# Editing an antibody against a DUF1828 protein

An aspartate sits on a helix of our target, a DUF1828 domain-containing protein from Carnobacteriaceae, with greasy leucines and a positively charged arginine close by. Any binder that settles here meets both charge and hydrophobic surface. Ours is an antibody Fv, a pair of heavy-chain and light-chain variable domains.

Target sequence: MAQRNSLDNKVKNTTKYSYIVDCIDKQVHLLVDARDVFYNADDEIDCPLDVVLRKNNYTLQDLMNWDAREIRFIQIIDGNETILNSFSLDVNL

Starting antibody: VH: QITLKESGPTLVKPTQTLTLTCTFSGFSFKNPFVTISWIRQPPGKALEWLASIYAKDTKLYNPSLKSRLTVTKDTSKNQVVLTMTNMDPVDTATYYCARFDMMYADYWGQGTLVTVSS VL: DIQMTQSPSSLSTSVGDRVTITCRASQDINKFVAWYQQKPGKAPKLLIYDASTLQSGVASRFSGSGSGTDFTFTISSLQPEDVATYFCQQYFSPYTTFGQGTKLEIK

Predicted starting complex, target first:
């Protein structure tokens, strides 16, 4: 059976996405709605963090209350994680 | 005091490219949850979102207009620039830039009316 | 594409009256609705976000409610300065959309 390849920008059912917020004493895992994952203007896989926070019922204040240090956007294929993007809140604030 | 102001031509001929500049002040464009966004409003009609740009240079475009839109920023000048190609009389509208915080617009520019006619 | 159907399209009522405006989304959008006031010739002003949270500096006579698909914006006692057009916005999707607006006038 020929495998359909989603090189045409479609998200497959076996591919998942997550944001992970690294705090001083915990990690917070944010659910990513696959419908919000898209290819940005540079043809990179992206999902806006503000959309993700909102759908997880969090705000910027929650990140500050957690003392969040780093946030990573990851792709999960068959249990294998790839970091697609990351940034530090302390530097960007 | 947070402010945004649109500048550019007010009259454009059909087929020409529109370039608008949003100059903003009163906040650092480093917050990852903030965008500078372009919205237009044809006379007497609803607002239509055009494009957004994040501090990390991520860009989103209205899918129905994506082939005509480009948004860029110049952080040294506190400016965001919208380019829209192949203008048509139906594109006549007031064009706003706005600051979105967590996807809703808390500050708006005063808007600039762009008329597209021969 | 998420459509926001706003009603009524126009409304004329008296100072002191309770005003109710609704928006219906074409799909479940949780609480991710904002309401804006736009006076003639002016940019919109944010009044309500997350369906019911009042923006700082906004008068307490303005309120919002709803979740899912049906959302309501209320002015508890209409004032002369409230003459404007009111819009809802969904931001459940990164591709945000607006209602067509409700023009509010005083008799």
């Amino acid at each position: 059976m020929a495998q359909r390849n989603s090189l045409d920008n479609k998200v497959k059912n076996t591919t998942k996405y997550s944001y992970i917020v690294d705090c001083i004493d915990k990690q917070v895992h944010l659910l990513v709605d696959a419908r919000d994952v898209f290819y940005n203007a540079d043809d990179e896989i992206d999902c806006p963090l503000d959309v993700v926070l909102r759908k997880n019922n969090y705000t910027l204040q929650d990140l500050m209350n957690w003392d969040a240090r780093e946030i990573r956007f990851i792709q999960i294929i068959d249990g294998n994680e790839t970091i697609l993007n990351s940034f530090s809140l302390d530097v960007n604030l | 005091q947070i402010t945004l102001k649109e500048s550019g031509p007010t009259l454009v001929k059909p087929t020409q490219t529109l370039t608008l500049t949003c100059t903003f002040s009163g906040f650092s464009f480093k917050n990852p949850f903030v965008t500078i966004s372009w919205i237009r409003q044809p006379p007497g009609k609803a607002l239509e979102w055009l494009a957004s740009i994040y501090a990390k240079d991520t860009k989103l475009y209205n899918p129905s207009l994506k082939s005509r839109l480009t948004v860029t920023k110049d952080t040294s000048k506190n400016q965001v620039v919208l380019t829209m190609t192949n203008m048509d009389p139906v594109d006549t509208a007031t064009y706003y830039c706005a600051r979105f915080d967590m996807m809703y617009a808390d500050y708006w520019g005063q808007g600039t009316l762009v008329t597209v006619s021969s | 594409d998420i459509q926001m159907t706003q009603s009524p399209s126009s409304l004329s009522t008296s100072v002191g009256d309770r005003v109710t405006i609704t928006c219906r989304a074409s799909q479940d959008i949780n609480k991710f609705v904002a309401w804006y006031q736009q006076k003639p010739g002016k940019a919109p002003k944010l009044l309500i976000y997350d369906a019911s949270t009042l923006q700082s500096g906004v008068a307490s006579r303005f309120s919002g409610s709803g979740s899912g698909t049906d959302f309501t914006f209320t002015i508890s006692s209409l004032q002369p300065e409230d003459v404007a057009t009111y819009f809802c916005q969904q931001y459940f999707s990164p591709y945000t959309t607006f209602g067509q607006g409700t023009k509010l006038e005083i008799k």

All structures here are computed, as is every verdict on which way binding moves, and none has been checked by experiment. Each design is made from the running best and compared with it. Numbering is sequential along each chain and follows no antibody scheme.

## Heavy-chain F33L

Heavy-chain Phe33, in the first binding loop, lies against target Leu49, Asp50, Leu53, Leu60 and Leu63. With leucine here, the design ranks far higher and becomes the running best.

Leucine keeps all those partners except Leu63. Target Arg54 gains contacts with heavy-chain Met102 and Tyr104, while losing a hydrogen bond to the backbone of light-chain Tyr91. A smaller hydrophobic side chain may let the neighbouring loops seat better.

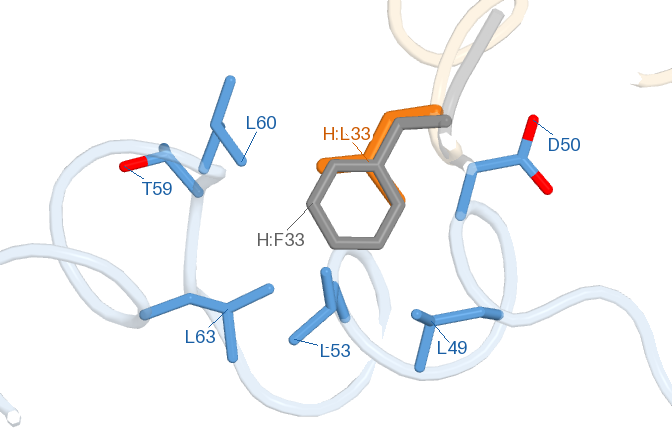
Heavy-chain F33L, with the old side chain gray, the new one orange, and target residues including Leu49, Leu53 and Leu60 blue. The close-ups each come from a single predicted structure, whose polar contacts are dashed; the description keeps to bonds found in a majority of the models.

## Heavy-chain L60I and light-chain F92Y

Heavy-chain Leu60 touches target Phe38, and light-chain Phe92 meets target Arg35 and Lys55. The pair of edits leaves the ranking about level and is not kept.

Isoleucine adds target Pro48, while tyrosine retains only the packing against Lys55. Gains and losses may cancel.

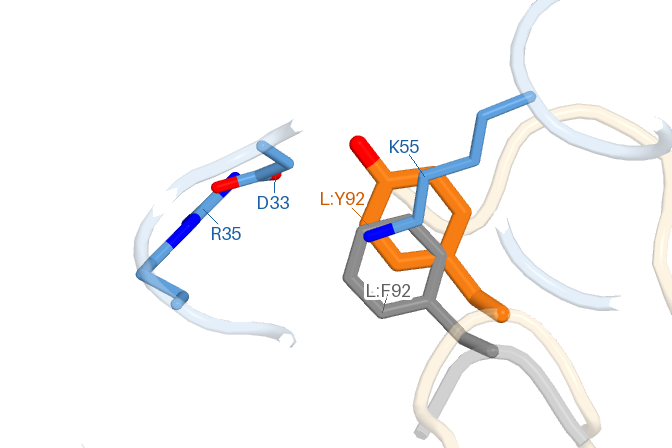
Light-chain F92Y beside target Asp33, Arg35 and Lys55.

## Heavy-chain L60V

This edit shortens the leucine resting on target Phe38. The modelled interaction is essentially unchanged, and the running best stands.

Valine still reaches Phe38, which suggests that leucine's extra length is dispensable.

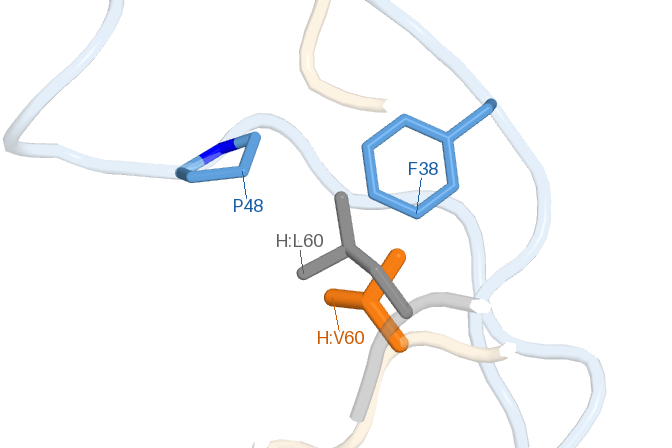
Heavy-chain L60V with target Phe38 and Pro48.

## Heavy-chain Y104R and light-chain Y95N

Heavy-chain Tyr104 leans on target Arg54, and light-chain Tyr95 grazes target Phe38. This design ranks lower.

The new arginine puts a positive charge near Arg54, and the asparagine has no lasting contact. Repulsion is a plausible cause, though losing either ring could also matter.

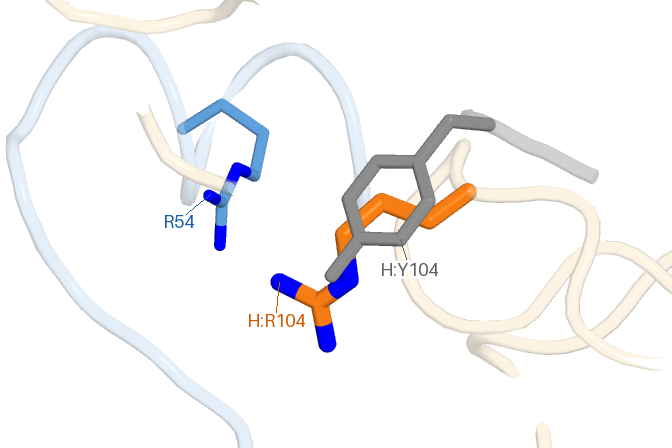
Heavy-chain Y104R next to target Arg54.

## Heavy-chain T35N and light-chain T96Y

Neither threonine is in regular contact with the target. Replacing both makes the modelled interaction stronger, and both edits join the running best.

Each new side chain just brushes target Asp50. Elsewhere, heavy-chain Thr58 settles against target Phe38 and Asp46, while other contacts drop away. The benefit may be indirect, but these faint touches do not explain it, and neither edit can take sole credit.

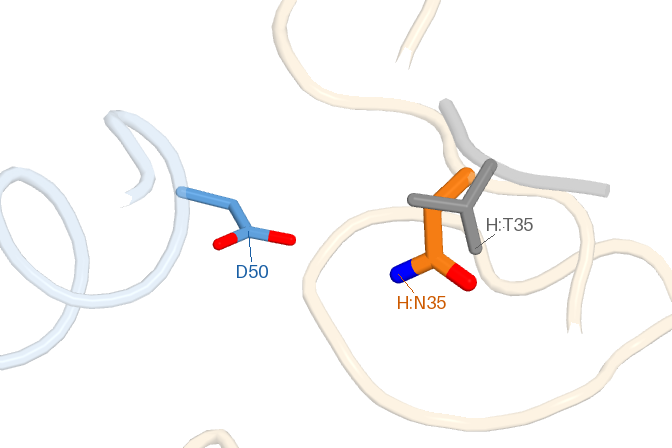
Heavy-chain T35N near target Asp50.

## Heavy-chain L60V and M103G

Heavy-chain Leu60 now contacts target Phe38 and Pro48, while heavy-chain Met103 covers target Asp50, Val51 and Arg54. Trimmed at both positions, the design ranks higher and takes over as the running best.

Valine holds on to Phe38, and glycine only skims Asp50 and Arg54. Farther away, heavy-chain Lys30 gains a salt bridge to target Asp90, and heavy-chain Lys66 a hydrogen bond to the backbone of target Tyr39. L60V alone is neutral in the earlier background, hinting that removing the methionine gives the antibody room to settle.

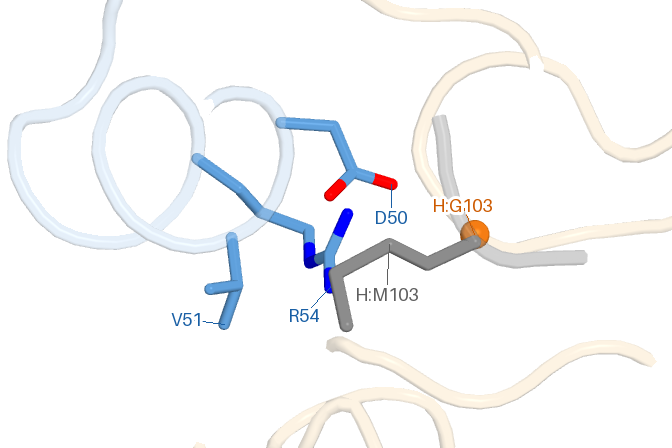
Heavy-chain M103G with target Asp50, Val51 and Arg54.

## Heavy-chain L33R

Heavy-chain Leu33 nestles among target Leu49, Asp50, Leu53 and Leu60. Arginine makes the modelled interaction far weaker.

It reaches Asp50 and Leu60 but loses the other leucines. Even with an aspartate nearby, this largely hydrophobic patch seems a poor home for a long, charged side chain.

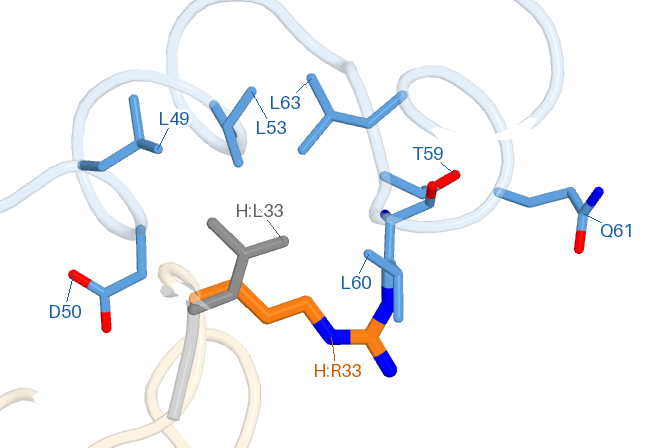
Heavy-chain L33R among target Leu49, Asp50, Leu53 and Leu60.

## Heavy-chain K30R and N35Y

Heavy-chain Lys30 pairs with target Asp90, and heavy-chain Asn35 lightly touches target Asp50. Together, the edits rank lower.

Tyrosine gains packing and a hydrogen bond with Asp50, but arginine gives up the salt bridge and merely grazes target Leu93. The lost bridge or crowding by the ring may be responsible. Keeping a charge does not guarantee keeping its partner.

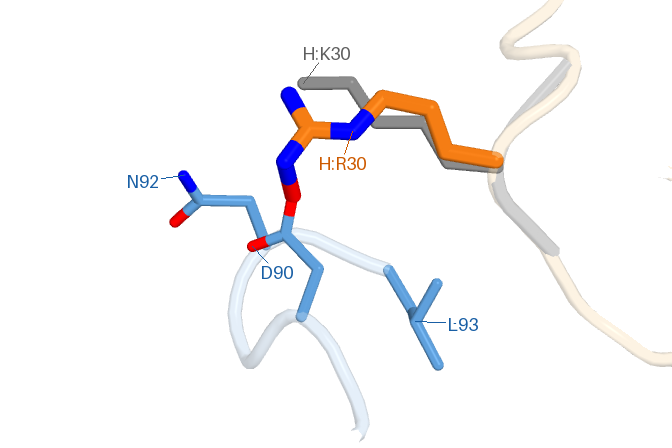
Heavy-chain K30R near target Asp90, Asn92 and Leu93.

## Heavy-chain Y54P and light-chain F32L

Heavy-chain Tyr54 lies over target Pro48 and hydrogen-bonds to target Asp50, while light-chain Phe32 rests on target Arg54. The design ranks far lower.

Leucine still meets Arg54, but proline loses touch with the target, and heavy-chain Asp57 ends up near the like-charged target Asp46. Proline lacks tyrosine's reach and hydroxyl and restricts the backbone, making it the likelier cause.

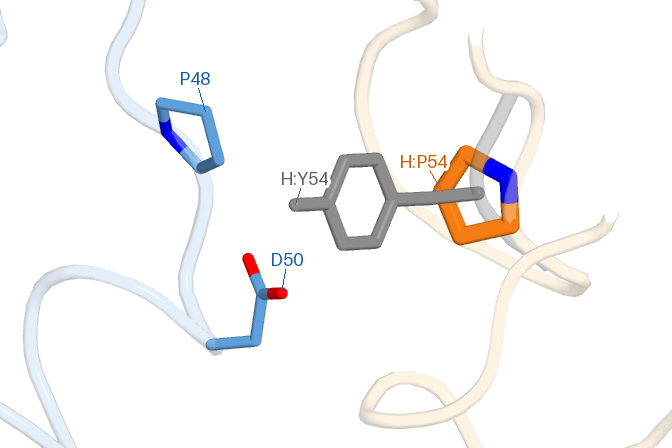
Heavy-chain Y54P with target Pro48 and Asp50.

## Light-chain Y95F

Light-chain Tyr95 makes glancing contact with target Arg35 and Phe38. Without its hydroxyl, the design ranks about the same, so tyrosine stays.

Phenylalanine sits more fully against Phe38, apparently to little effect.

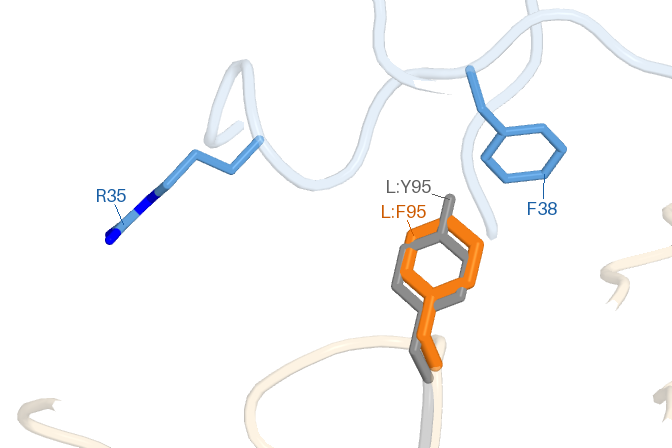
Light-chain Y95F beside target Arg35 and Phe38.

## Heavy-chain N35H and light-chain F92E

Heavy-chain Asn35 brushes target Asp50, and light-chain Phe92 holds target Lys55 through packing and a backbone hydrogen bond. The modelled interaction gets much weaker.

Histidine's contact remains faint. Glutamate forms a salt bridge with Lys55 but also approaches target Asp33 and Asp36, whose repulsion may outweigh it. A new charge answers to its whole neighbourhood.

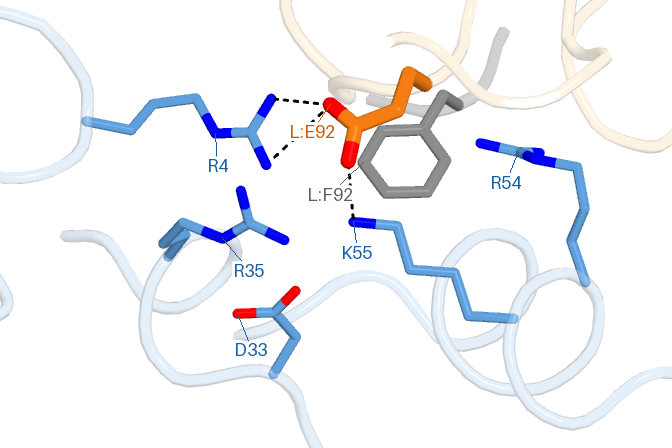
Light-chain F92E with target Asp33, Arg35 and Lys55.

## Heavy-chain V60N and light-chain Y91Q

Heavy-chain Val60 sits against target Phe38, and light-chain Tyr91 against target Arg54. With two polar amides in their place, the design ranks far lower.

Both packing contacts disappear, although the backbone hydrogen bond to Arg54 survives. The antibody shifts, losing its links to target Asp46 and Asp90. The original nonpolar surfaces probably help hold it in position.

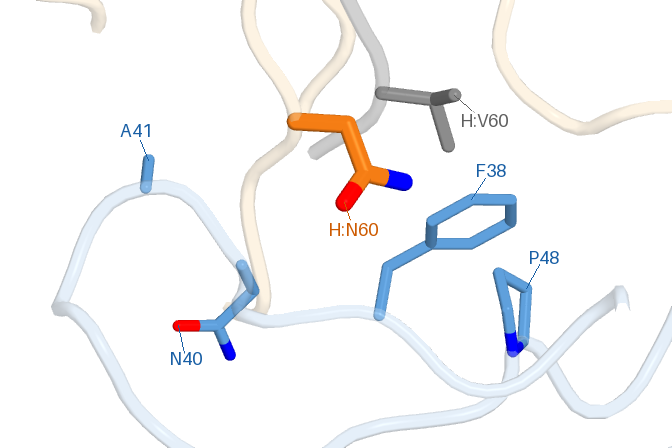
Heavy-chain V60N amid target Phe38, Asn40, Ala41 and Pro48.

## Heavy-chain T58Q and M102L

Heavy-chain Thr58 hydrogen-bonds to target Asp46 and fits against it and Pro48. Heavy-chain Met102 spans target Asp50, Leu53 and Arg54. Editing both weakens the modelled interaction.

Glutamine adds hydrogen bonds to target Tyr19 and the Cys47 backbone but loses threonine's packing. Leucine trades packing against Leu53 and Arg54 for target Thr59. Close fit may be worth more here than extra hydrogen bonds.

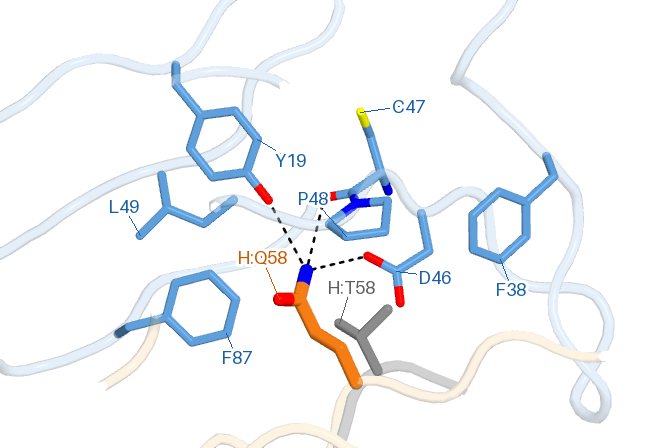
Heavy-chain T58Q with target Tyr19, Asp46, Cys47 and Pro48.

## Heavy-chain G103N and light-chain Y95H

Heavy-chain Gly103 skims target Asp50 and Arg54, as light-chain Tyr95 does target Arg35 and Phe38. This combination ranks far lower.

Asparagine hydrogen-bonds to Asp50 and Arg54, and histidine rests on Phe38, so the contacts do not explain the drop. Perhaps the loop needs glycine's flexibility, or stripping water from these polar groups costs too much.

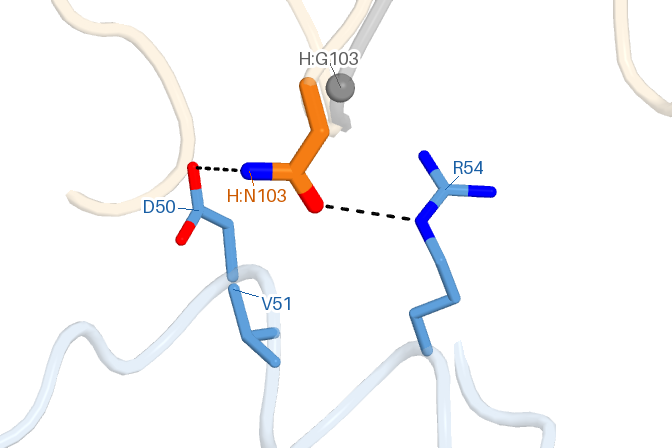
Heavy-chain G103N beside target Asp50, Val51 and Arg54.

## Heavy-chain T58Y

Here the threonine adjoining target Asp46 and Pro48 changes alone. The result is a far weaker modelled interaction.

Tyrosine keeps the packing but swaps the Asp46 hydrogen bond for bonds to target Tyr19 and Asn85. Links to target Asp90 and Tyr39 also vanish, suggesting that the bulky ring disturbs the wider fit.

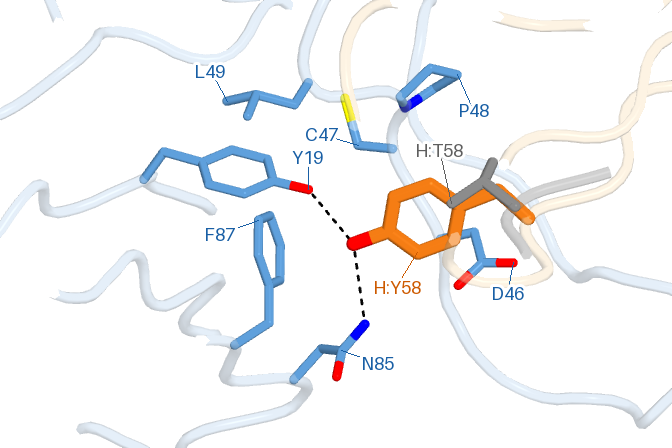
Heavy-chain T58Y among target Tyr19, Asp46, Pro48 and Asn85.

## Heavy-chain N35K and Y54N

Both positions face target Asp50: heavy-chain Asn35 touches it faintly, while heavy-chain Tyr54 supplies packing and a hydrogen bond. The design ranks far lower than the running best.

Lysine makes a salt bridge with Asp50, but the new asparagine finds no stable partner. As with Y54P, losing the tyrosine is a likely cause, though neither design isolates it.

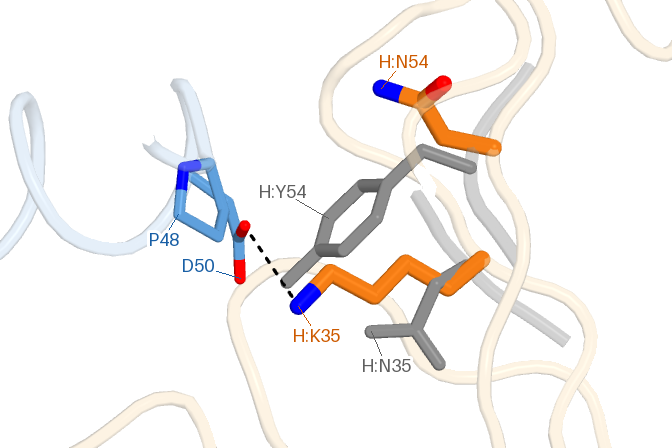
Heavy-chain Y54N and N35K with target Pro48 and Asp50.

## Heavy-chain L33D and V60F

Heavy-chain Leu33 occupies the target's leucine patch, and heavy-chain Val60 meets target Phe38. After these edits, the modelled interaction is much weaker.

Aspartate retains only target Leu60, phenylalanine leaves Phe38 for target Asn40 and Pro48, and the antibody moves. Charge on a greasy surface and excess bulk could both contribute.

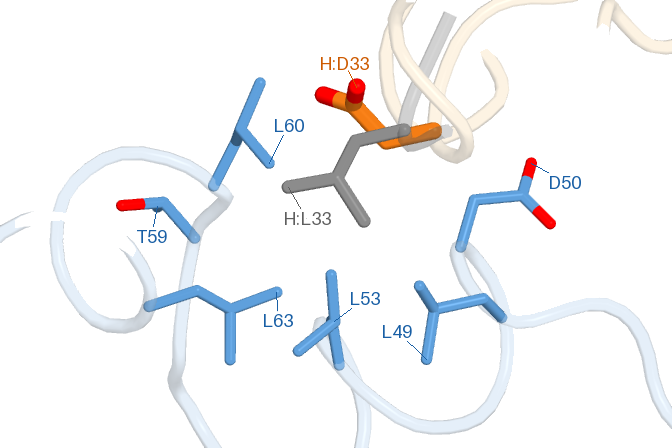
Heavy-chain L33D among target Leu49, Asp50, Leu53 and Leu60.

## Heavy-chain F33L, T35N, L60V and M103G with light-chain T96Y

The best design overall carries these five edits. It ranks far higher than the start, and its interface is predicted with confidence.

Its sequence: VH: QITLKESGPTLVKPTQTLTLTCTFSGFSFKNPLVNISWIRQPPGKALEWLASIYAKDTKVYNPSLKSRLTVTKDTSKNQVVLTMTNMDPVDTATYYCARFDMGYADYWGQGTLVTVSS VL: DIQMTQSPSSLSTSVGDRVTITCRASQDINKFVAWYQQKPGKAPKLLIYDASTLQSGVASRFSGSGSGTDFTFTISSLQPEDVATYFCQQYFSPYYTFGQGTKLEIK

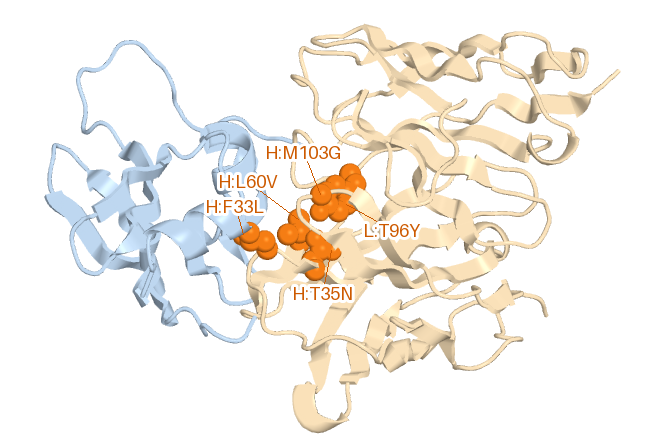
The whole final complex, with the target pale blue, the antibody pale orange and side chains that differ from the start as orange spheres.

## What this target wants

The predictions favor a close fit around the target helix bearing Asp50 and Arg54. On the heavy chain, that means leucine at 33 for the hydrophobic patch, tyrosine at 54 for target Pro48 and Asp50, and methionine at 102 along the helix. Light-chain aromatics at 32, 91 and 92 cover target Arg54 and Lys55, whose long side chains offer packing surface as well as charge.

Around this core, the favored heavy-chain residues are mostly compact: threonine at 58 for target Asp46, valine or a similar aliphatic residue at 60 for target Phe38, and glycine at 103. Heavy-chain Lys30 adds a salt bridge to target Asp90, and heavy-chain Asn35 and light-chain Tyr96 are favored as a pair.

The predictions argue most directly against arginine at heavy-chain 33 and a large ring at heavy-chain 58. Paired edits also caution against removing heavy-chain Tyr54, placing like charges near target Arg54, Asp33 or Asp36, and giving up snug packing for an extra polar bond.